Researcher: The target is a DUF61 family protein from a Candidatus Bathyarchaeota archaeon, possibly just one domain of it.

Target sequence: MNEEETRALLDFCLSLRNSLDNLISRLAPIKSIAELQAKIPSELKDLLTFEEDSRFFYVKPHQILGSETFARLLDLIKSFSGEYISAGKASHFRVPRGA

Starting nanobody, numbered sequentially like the target: EVQLVESGGGTVQPGGSLRLSCEVSGTFDSIIFAGWDRQAPGKQRELVATIDSDGDAQYADSVKGRFAISRDKDKNTVYLEMNNLKPEDTAVYYCDVVYRPRGGLGIGRSWGQGTQVTVSS

Structure prediction before any mutation:
Amino acid sequence: MNEEETRALLDFCLSLRNSLDNLISRLAPIKSIAELQAKIPSELKDLLTFEEDSRFFYVKPHQILGSETFARLLDLIKSFSGEYISAGKASHFRVPRGA
Amino acid sequence: EVQLVESGGGTVQPGGSLRLSCEVSGTFDSIIFAGWDRQAPGKQRELVATIDSDGDAQYADSVKGRFAISRDKDKNTVYLEMNNLKPEDTAVYYCDVVYRPRGGLGIGRSWGQGTQVTVSS
């Protein structure tokens, strides 16, 4: 195997490892509110209140969000298989609770 | 690619009213979230109002009860009705949107060049 083939194989292996890490992340949902908070950048956490029940973690803005901040937060929440719930003053994001 | 065109700015006397429009064009599936910011000379840019895909609106305390944000899905346009205008409302008003790209995963953003609102006696 020449250097080009060795490098190509290494790149494939690294890509495969990345794919497995992503799958493991999707199969291991958020299990605690502390885990969720740790995955959210601190500058976003300052704008948020966190709550939970037996089925969901709730992420509630305590001030009006700009579109950039909304987009960043929505993207993060979707990466945790969460969603945005539109309900006027009760509008919030929620993330499914893992077992 | 998404483009925004703000219009409806101008000069009014205190107590007057204006209606800003933000027409969104280009290639996208839907507008998820939209809003208006403003920036007065020498001041920090501040949030004014936001509206989500279901039409639920939120407002900064300084404009609550005087401003109303709305949208027209058929025209892809976001509006800001400004009533009982005060000199402190003088600023450049910017529209911005969060959208779902056509056929894509993820989230896009776009914003306009701004429209001047001047409230002077």

Modeller: All structures and binding outcomes here are computed predictions, not experimental measurements.

Researcher: Would I32T/F33M/R100I make the starting nanobody a stronger or a weaker candidate?

Modeller: Neither; predicted binding is about the same. In CDR1, Thr32 trades the target's Leu74 for Phe70, while Met33 keeps phenylalanine's contacts with Ser67 and Phe70. In CDR3, Ile100 removes a positive charge near the target's Lys78 but makes no lasting contact. The starting design remains the reference.

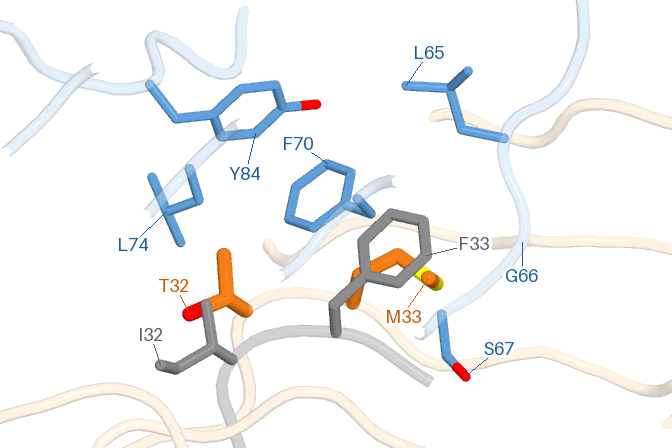
F33M and I32T near the target's Ser67, Phe70 and Leu74, with old side chains gray, new ones orange and target residues blue. The close-ups each come from a single predicted structure, whose polar contacts are dashed; only those that persist from model to model count as bonds in the text.

Researcher: Does I32L/D56R/R109N make the binder stick better?

Modeller: No, predicted binding is much worse. Originally, Ile32 touches the target's Leu74, Asp56 in CDR2 hydrogen-bonds to Ser86 and the Gly88 backbone, and Arg109 in CDR3 hydrogen-bonds to Ser67. The variant cannot be placed reliably, so the cause is unclear.

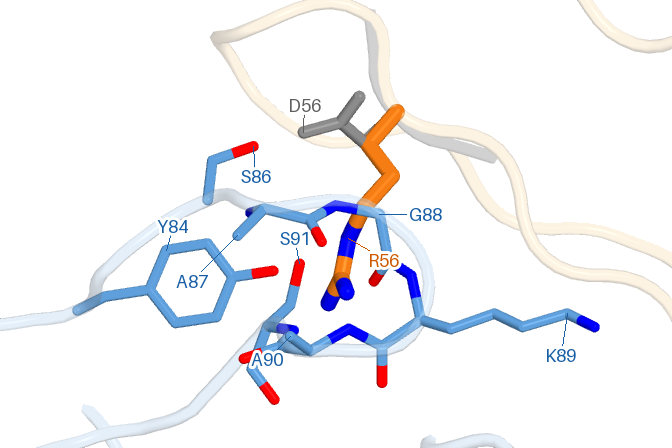
D56R beside the target's Ser86, Gly88 and Lys89, overlaid on the reference pose.

Researcher: Is I32F/F33A/D54H expected to increase affinity?

Modeller: No; a decrease is expected, and the binding position is uncertain. Alanine removes the ring that rests on the target's Ser67 and Phe70, which may matter, but larger side chains also replace Ile32 beside its Leu74 and Asp54 beside its Ser86.

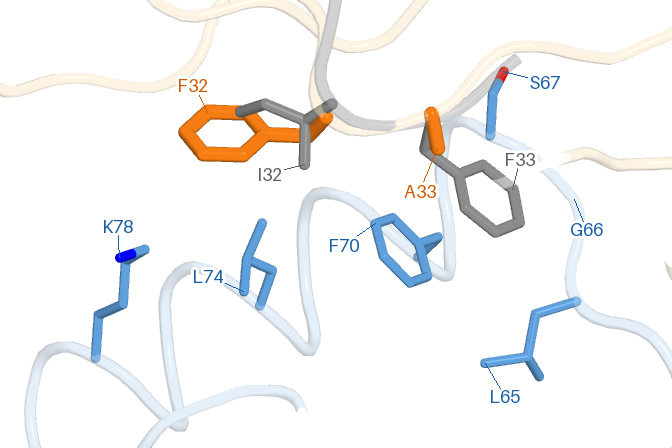
F33A and I32F near the target's Ser67, Phe70 and Leu74.

Researcher: Would I32T/F33N/R100Q be stronger or weaker?

Modeller: Weaker, the prediction suggests, with no dependable pose. Thr32 is tolerated alongside Met33 and Ile100, so suspicion falls on the other changes. Polar Asn33 may suit the target's Phe70 less well than a hydrophobic residue does.

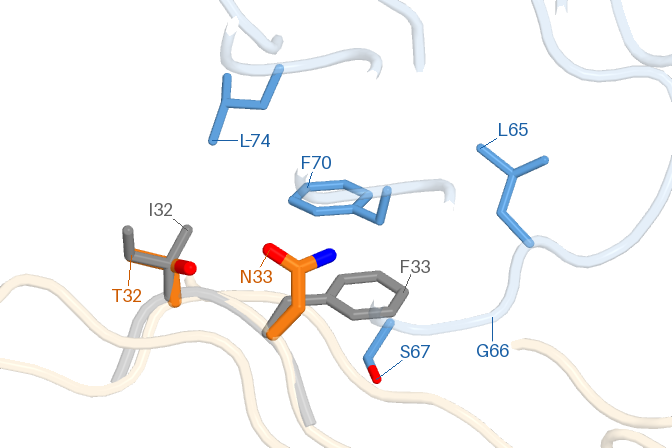
F33N and I32T near the target's Phe70 and Leu74, overlaid on the reference pose.

Researcher: Does D96Q/V98I/R109Y improve binding?

Modeller: No, modelled binding falls sharply. The original CDR3 residues all touch the target's Ser67, with Asp96 and Arg109 hydrogen-bonding to it. Longer side chains at 96 and 98 might crowd that spot, but the pose is too uncertain to tell.

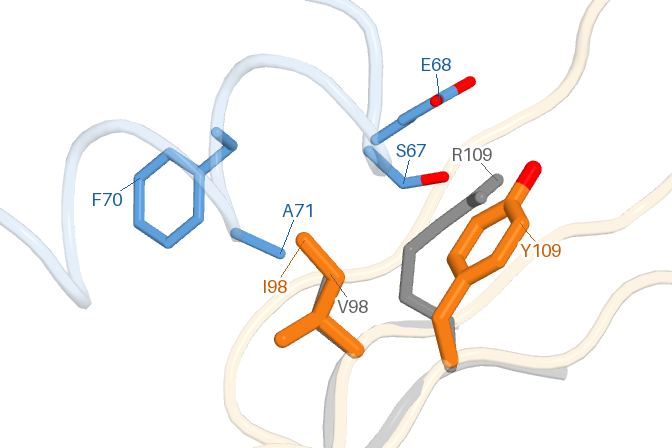
R109Y and V98I near the target's Ser67, Glu68 and Ala71, overlaid on the reference pose.

Researcher: Should R109E alone raise affinity?

Modeller: No; a large drop is expected, and no reliable pose emerges. Arg109 lies against the target's Ser67 and Glu68, so glutamate would plausibly meet repulsion from Glu68.

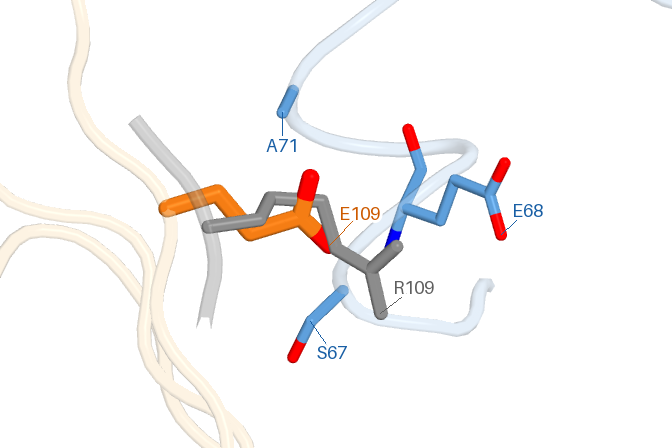
R109E beside the target's Ser67, Glu68 and Ala71.

Researcher: Would R109Y alone give a stronger or a weaker candidate?

Modeller: Stronger, by prediction, and it becomes the reference. Tyr109 gives up the hydrogen bond to the target's Ser67 but still lies against Ser67 and Glu68, perhaps offering this helix a broader, more rigid surface. The binder's Val98 now reaches Phe70 and its Ile107 reaches Ala71 and Lys78, although framework Leu47 loses the target's Leu65. This also implicates D96Q, V98I or both in the earlier loss.

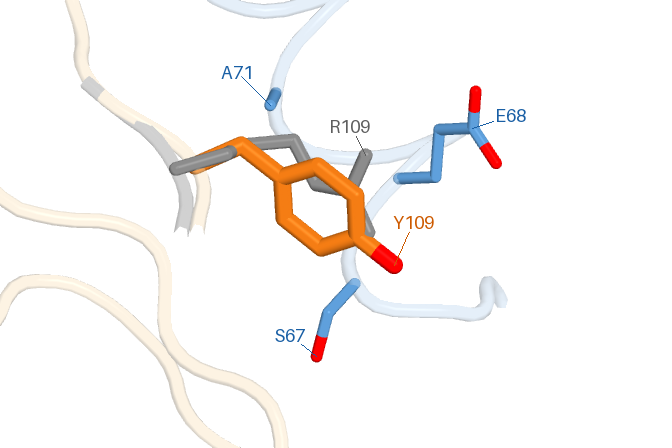
R109Y beside the target's Ser67, Glu68 and Ala71, with the old binder overlaid on the new pose.

Researcher: Does I107R make it stick better?

Modeller: No, it is predicted to bind far worse. Ile107 in CDR3 covers the target's Ala71, Leu74, Asp75 and Lys78. Arginine forms a salt bridge with Asp75 but leaves Leu74 and Lys78, while the binder's Ile32 and Val98 lose Leu74 and Phe70. The charge pair apparently cannot repay the lost hydrophobic packing.

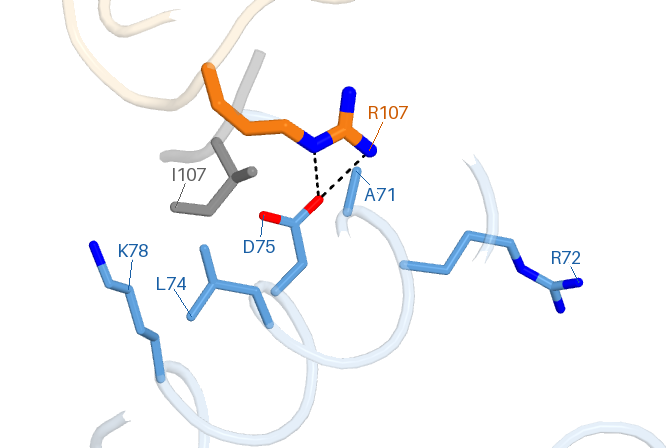
I107R near the target's Ala71, Leu74, Asp75 and Lys78.

Researcher: Is F33N/I107R/Y109H expected to increase affinity?

Modeller: No; a large decrease is expected. Asn33 hydrogen-bonds to the target's Ser67 and Arg107 again pairs with Asp75, but His109 keeps only Glu68. The same hydrophobic contacts of the binder's Ile32 and Val98 disappear, so I107R could explain much of this.

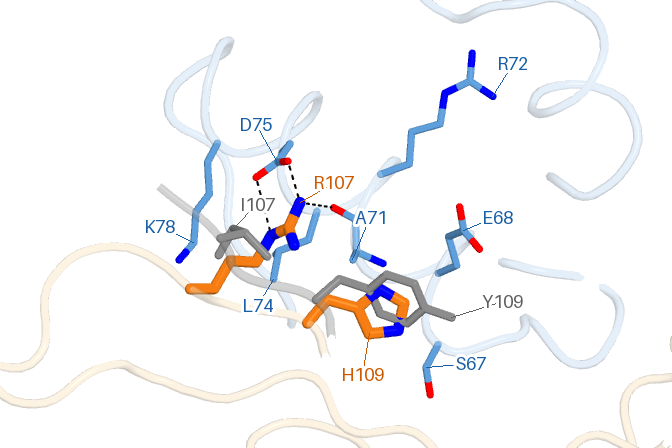
I107R and Y109H near the target's Glu68, Ala71 and Asp75.

Researcher: Would F33L/Q58N/Y109F be stronger or weaker?

Modeller: Much weaker in the prediction. Leu33 keeps the target's Ser67 and Phe70, Asn58 in CDR2 keeps Ile64, and Phe109 adds Ala71 to tyrosine's contacts. The contacts do not explain the loss.

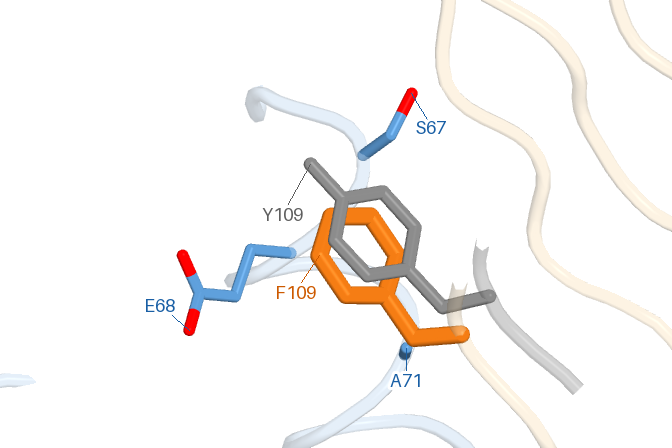
Y109F beside the target's Ser67, Glu68 and Ala71.

Researcher: Does F33P/D96M/Y109G help it bind?

Modeller: No, computed binding is far worse, without a trustworthy pose. The changes remove the rings at 33 and 109 and the hydrogen-bonding group at 96, all of which meet the target's Ser67. Any of those losses could contribute.

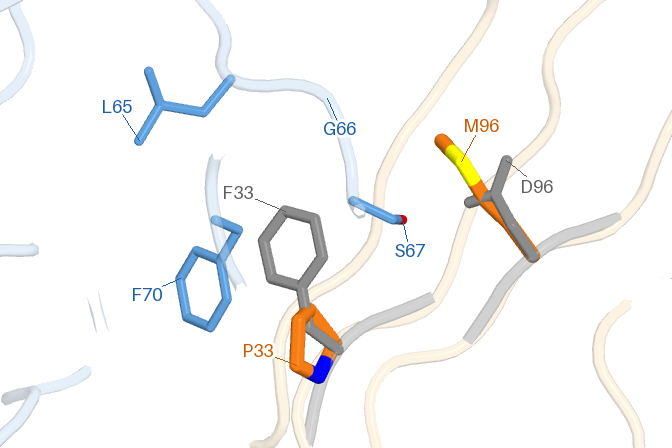
D96M and F33P near the target's Ser67 and Phe70, overlaid on the reference pose.

Researcher: Should D52T increase affinity?

Modeller: No; a decrease is expected. Asp52 in CDR2 hydrogen-bonds to the target's Tyr84 and Ser86, whereas threonine only grazes them. The binder's Asp56 also loses its bonds to Ser86 and Gly88, suggesting that Asp52 holds this part of the loop in place.

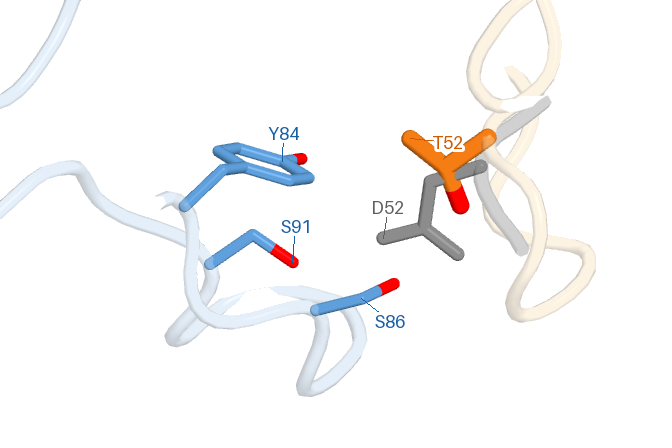
D52T near the target's Tyr84, Ser86 and Ser91.

Researcher: Would A34V/D52N/V98A be a stronger or a weaker candidate?

Modeller: Far weaker, as modelled, with no convincing placement. Val34 adds bulk in CDR1 near the target's Ser67, Asn52 removes the carboxylate that bonds to Tyr84 and Ser86, and Ala98 shrinks a side chain touching Ser67, Phe70 and Ala71. Their effects cannot be separated.

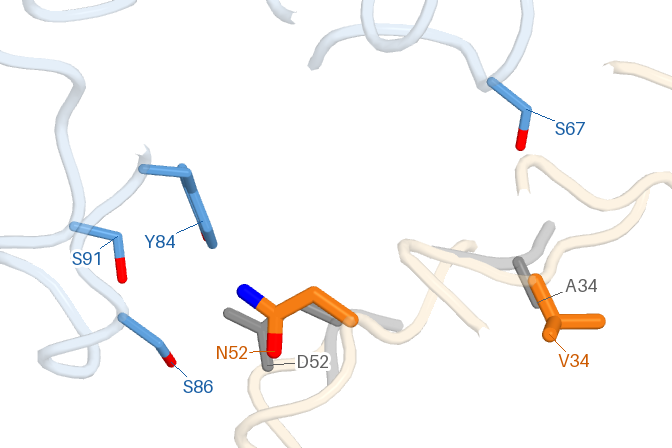
D52N and A34V near the target's Ser67, Tyr84 and Ser86, overlaid on the reference pose.

Researcher: Does Q58N/L105D/I107V make the binder stick better?

Modeller: Yes, predicted binding improves, making this the reference. Leu105 in CDR3 has no stable contact, but Asp105 forms a salt bridge and a backbone hydrogen bond with the target's Lys78. Val107 preserves isoleucine's contacts, and Asn58 stays on the target's Ile64. Adding a charge pair without sacrificing packing is a plausible explanation, though no change is isolated.

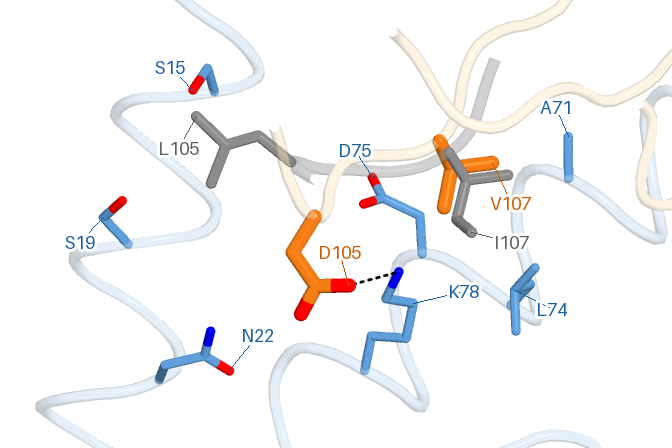
I107V and L105D near the target's Ala71, Leu74, Asp75 and Lys78.

Researcher: Is D54G/D56Y/D96T expected to increase affinity?

Modeller: Yes, an increase is expected, and this becomes the reference. Gly54 bonds to the target's Ser86 through its backbone, replacing aspartate's bond. Tyr56 trades hydrogen bonds for packing against the target's Gly88 and Lys89. Thr96 keeps the bond to Ser67, though the binder's Gly35 loses its own. Burying fewer carboxylates may help, as may the new ring, but the credit cannot be divided.

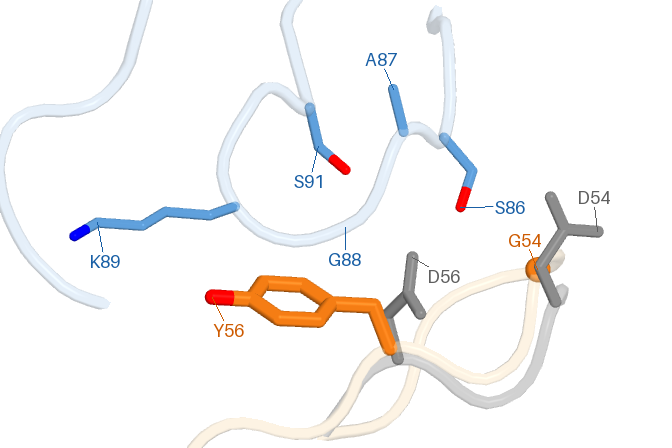
D56Y and D54G beside the target's Ser86, Gly88 and Lys89.

Researcher: Would G54S/N58Y/Y109F be stronger or weaker?

Modeller: Weaker, the prediction indicates. Ser54 bonds to the target's Gly88 backbone, and the binder's Ser53 gains a bond to Ser86 while Asp52 loses one. Tyr58 stays on the target's Ile64, and Phe109 again adds Ala71. Disturbing Asp52 or losing the hydroxyl at 109 might be responsible.

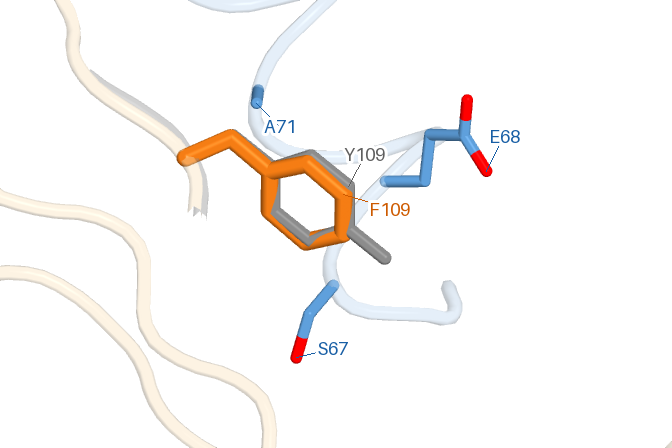
Y109F near the target's Ser67, Glu68 and Ala71, with the old binder overlaid on the new pose.

Researcher: Does Y56D/D105L/Y109N improve binding?

Modeller: No, modelled binding worsens. Asp56 keeps the target's Gly88 but loses Lys89. Asp105, which in the current reference pairs with the target's Arg26 and bonds through its backbone to Lys78, gives way to a leucine with no lasting contact. Asn109 leaves the target's Ser67 and Glu68 for Ala71. Each loss could matter.

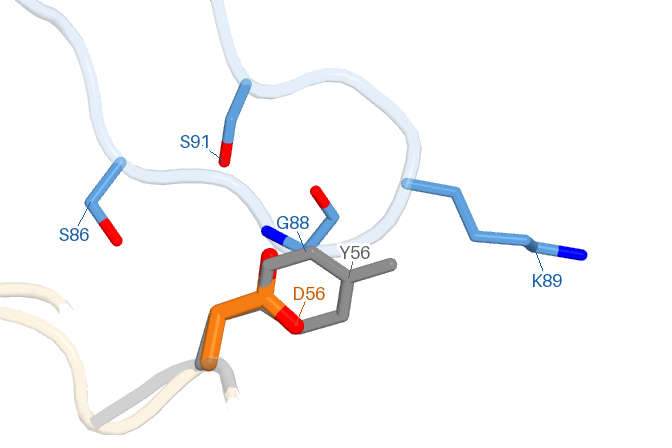
Y56D beside the target's Ser86, Gly88 and Lys89.

Researcher: Should S53A/G54N/Y109I raise affinity?

Modeller: No; a decrease is expected. Ala53 loses serine's faint contact with the target's Tyr84 and Ser86, Asn54 still bonds to Ser86, and Ile109 touches Ser67, Glu68 and Ala71. Little is visibly lost, so the contacts leave this unexplained.

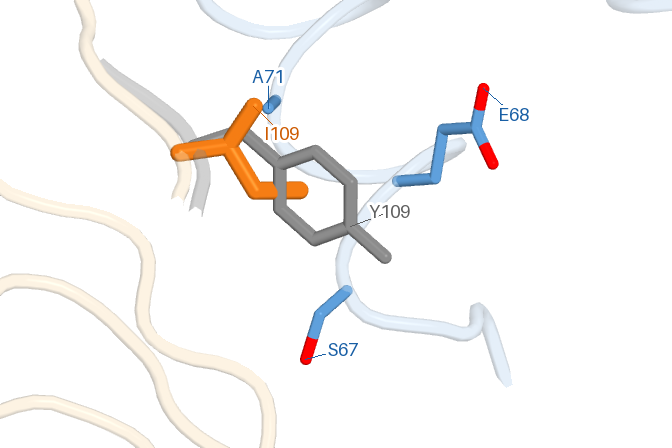
Y109I beside the target's Ser67, Glu68 and Ala71.

Researcher: Would F33L/Y56D/V107I be a stronger or a weaker candidate?

Modeller: Weaker, by prediction. Leu33 keeps the target's Ser67 and Phe70, and Ile107 reaches Lys78, which valine no longer touches. Asp56 bonds to the target's Ser86, Ser91 and Gly88 backbone but loses Lys89. Those bonds may not make up for the missing rings at 33 and 56.

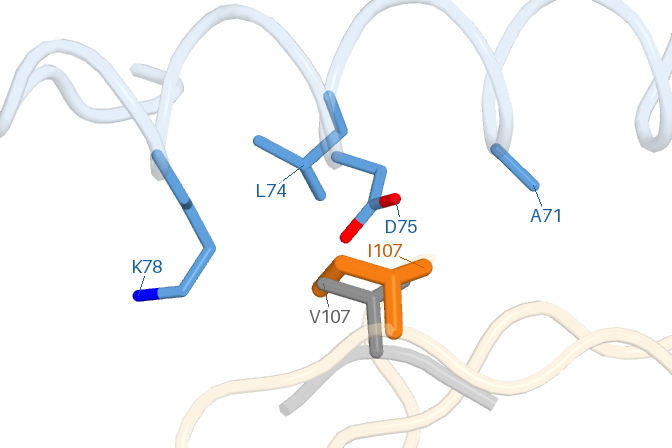
V107I near the target's Ala71, Leu74, Asp75 and Lys78, with the old binder overlaid on the new pose.

Researcher: Which design is best overall?

Modeller: The one carrying D54G/D56Y/Q58N/D96T/L105D/I107V/R109Y. It is predicted to bind far better than the starting nanobody, and its interface is modelled with confidence.

Final sequence: EVQLVESGGGTVQPGGSLRLSCEVSGTFDSIIFAGWDRQAPGKQRELVATIDSGGYANYADSVKGRFAISRDKDKNTVYLEMNNLKPEDTAVYYCTVVYRPRGGDGVGYSWGQGTQVTVSS

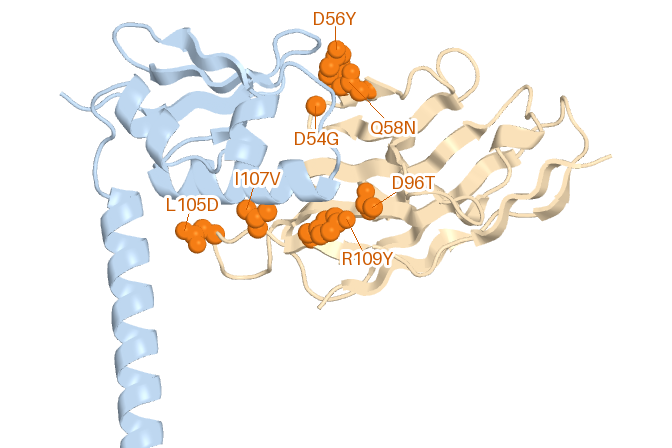
The final complex, with the target pale blue, the binder pale orange and side chains that differ from the start as orange spheres.

Researcher: What does this target want from a binder?

Modeller: The predictions favor hydrophobic coverage of the target's helix around Phe70, Ala71 and Leu74, supplied by the binder's Ile32, Phe33, Val98 and a valine or isoleucine at 107. Beside the target's Ser67 and Glu68, they favor tyrosine at 109, the only gain shown by a single change, and a short hydrogen-bonding residue at 96.

In CDR2, they favor keeping Asp52 for the target's Tyr84 and Ser86. The binder's Gly54 and Tyr56 appear to suit the adjoining target loop, its Leu47 and Asn58 cover Ile64, and an acidic residue at 105 can reach Arg26 or Lys78. The changes at 54, 56, 58, 96 and 105 are supported only in combination.

The predictions argue against glutamate at 109, arginine at 107 and threonine at 52. More tentatively, they discourage polar or very small residues at 33 and long ones at 96. A new salt bridge or hydrogen bond seems a poor trade when it costs packing against the helix.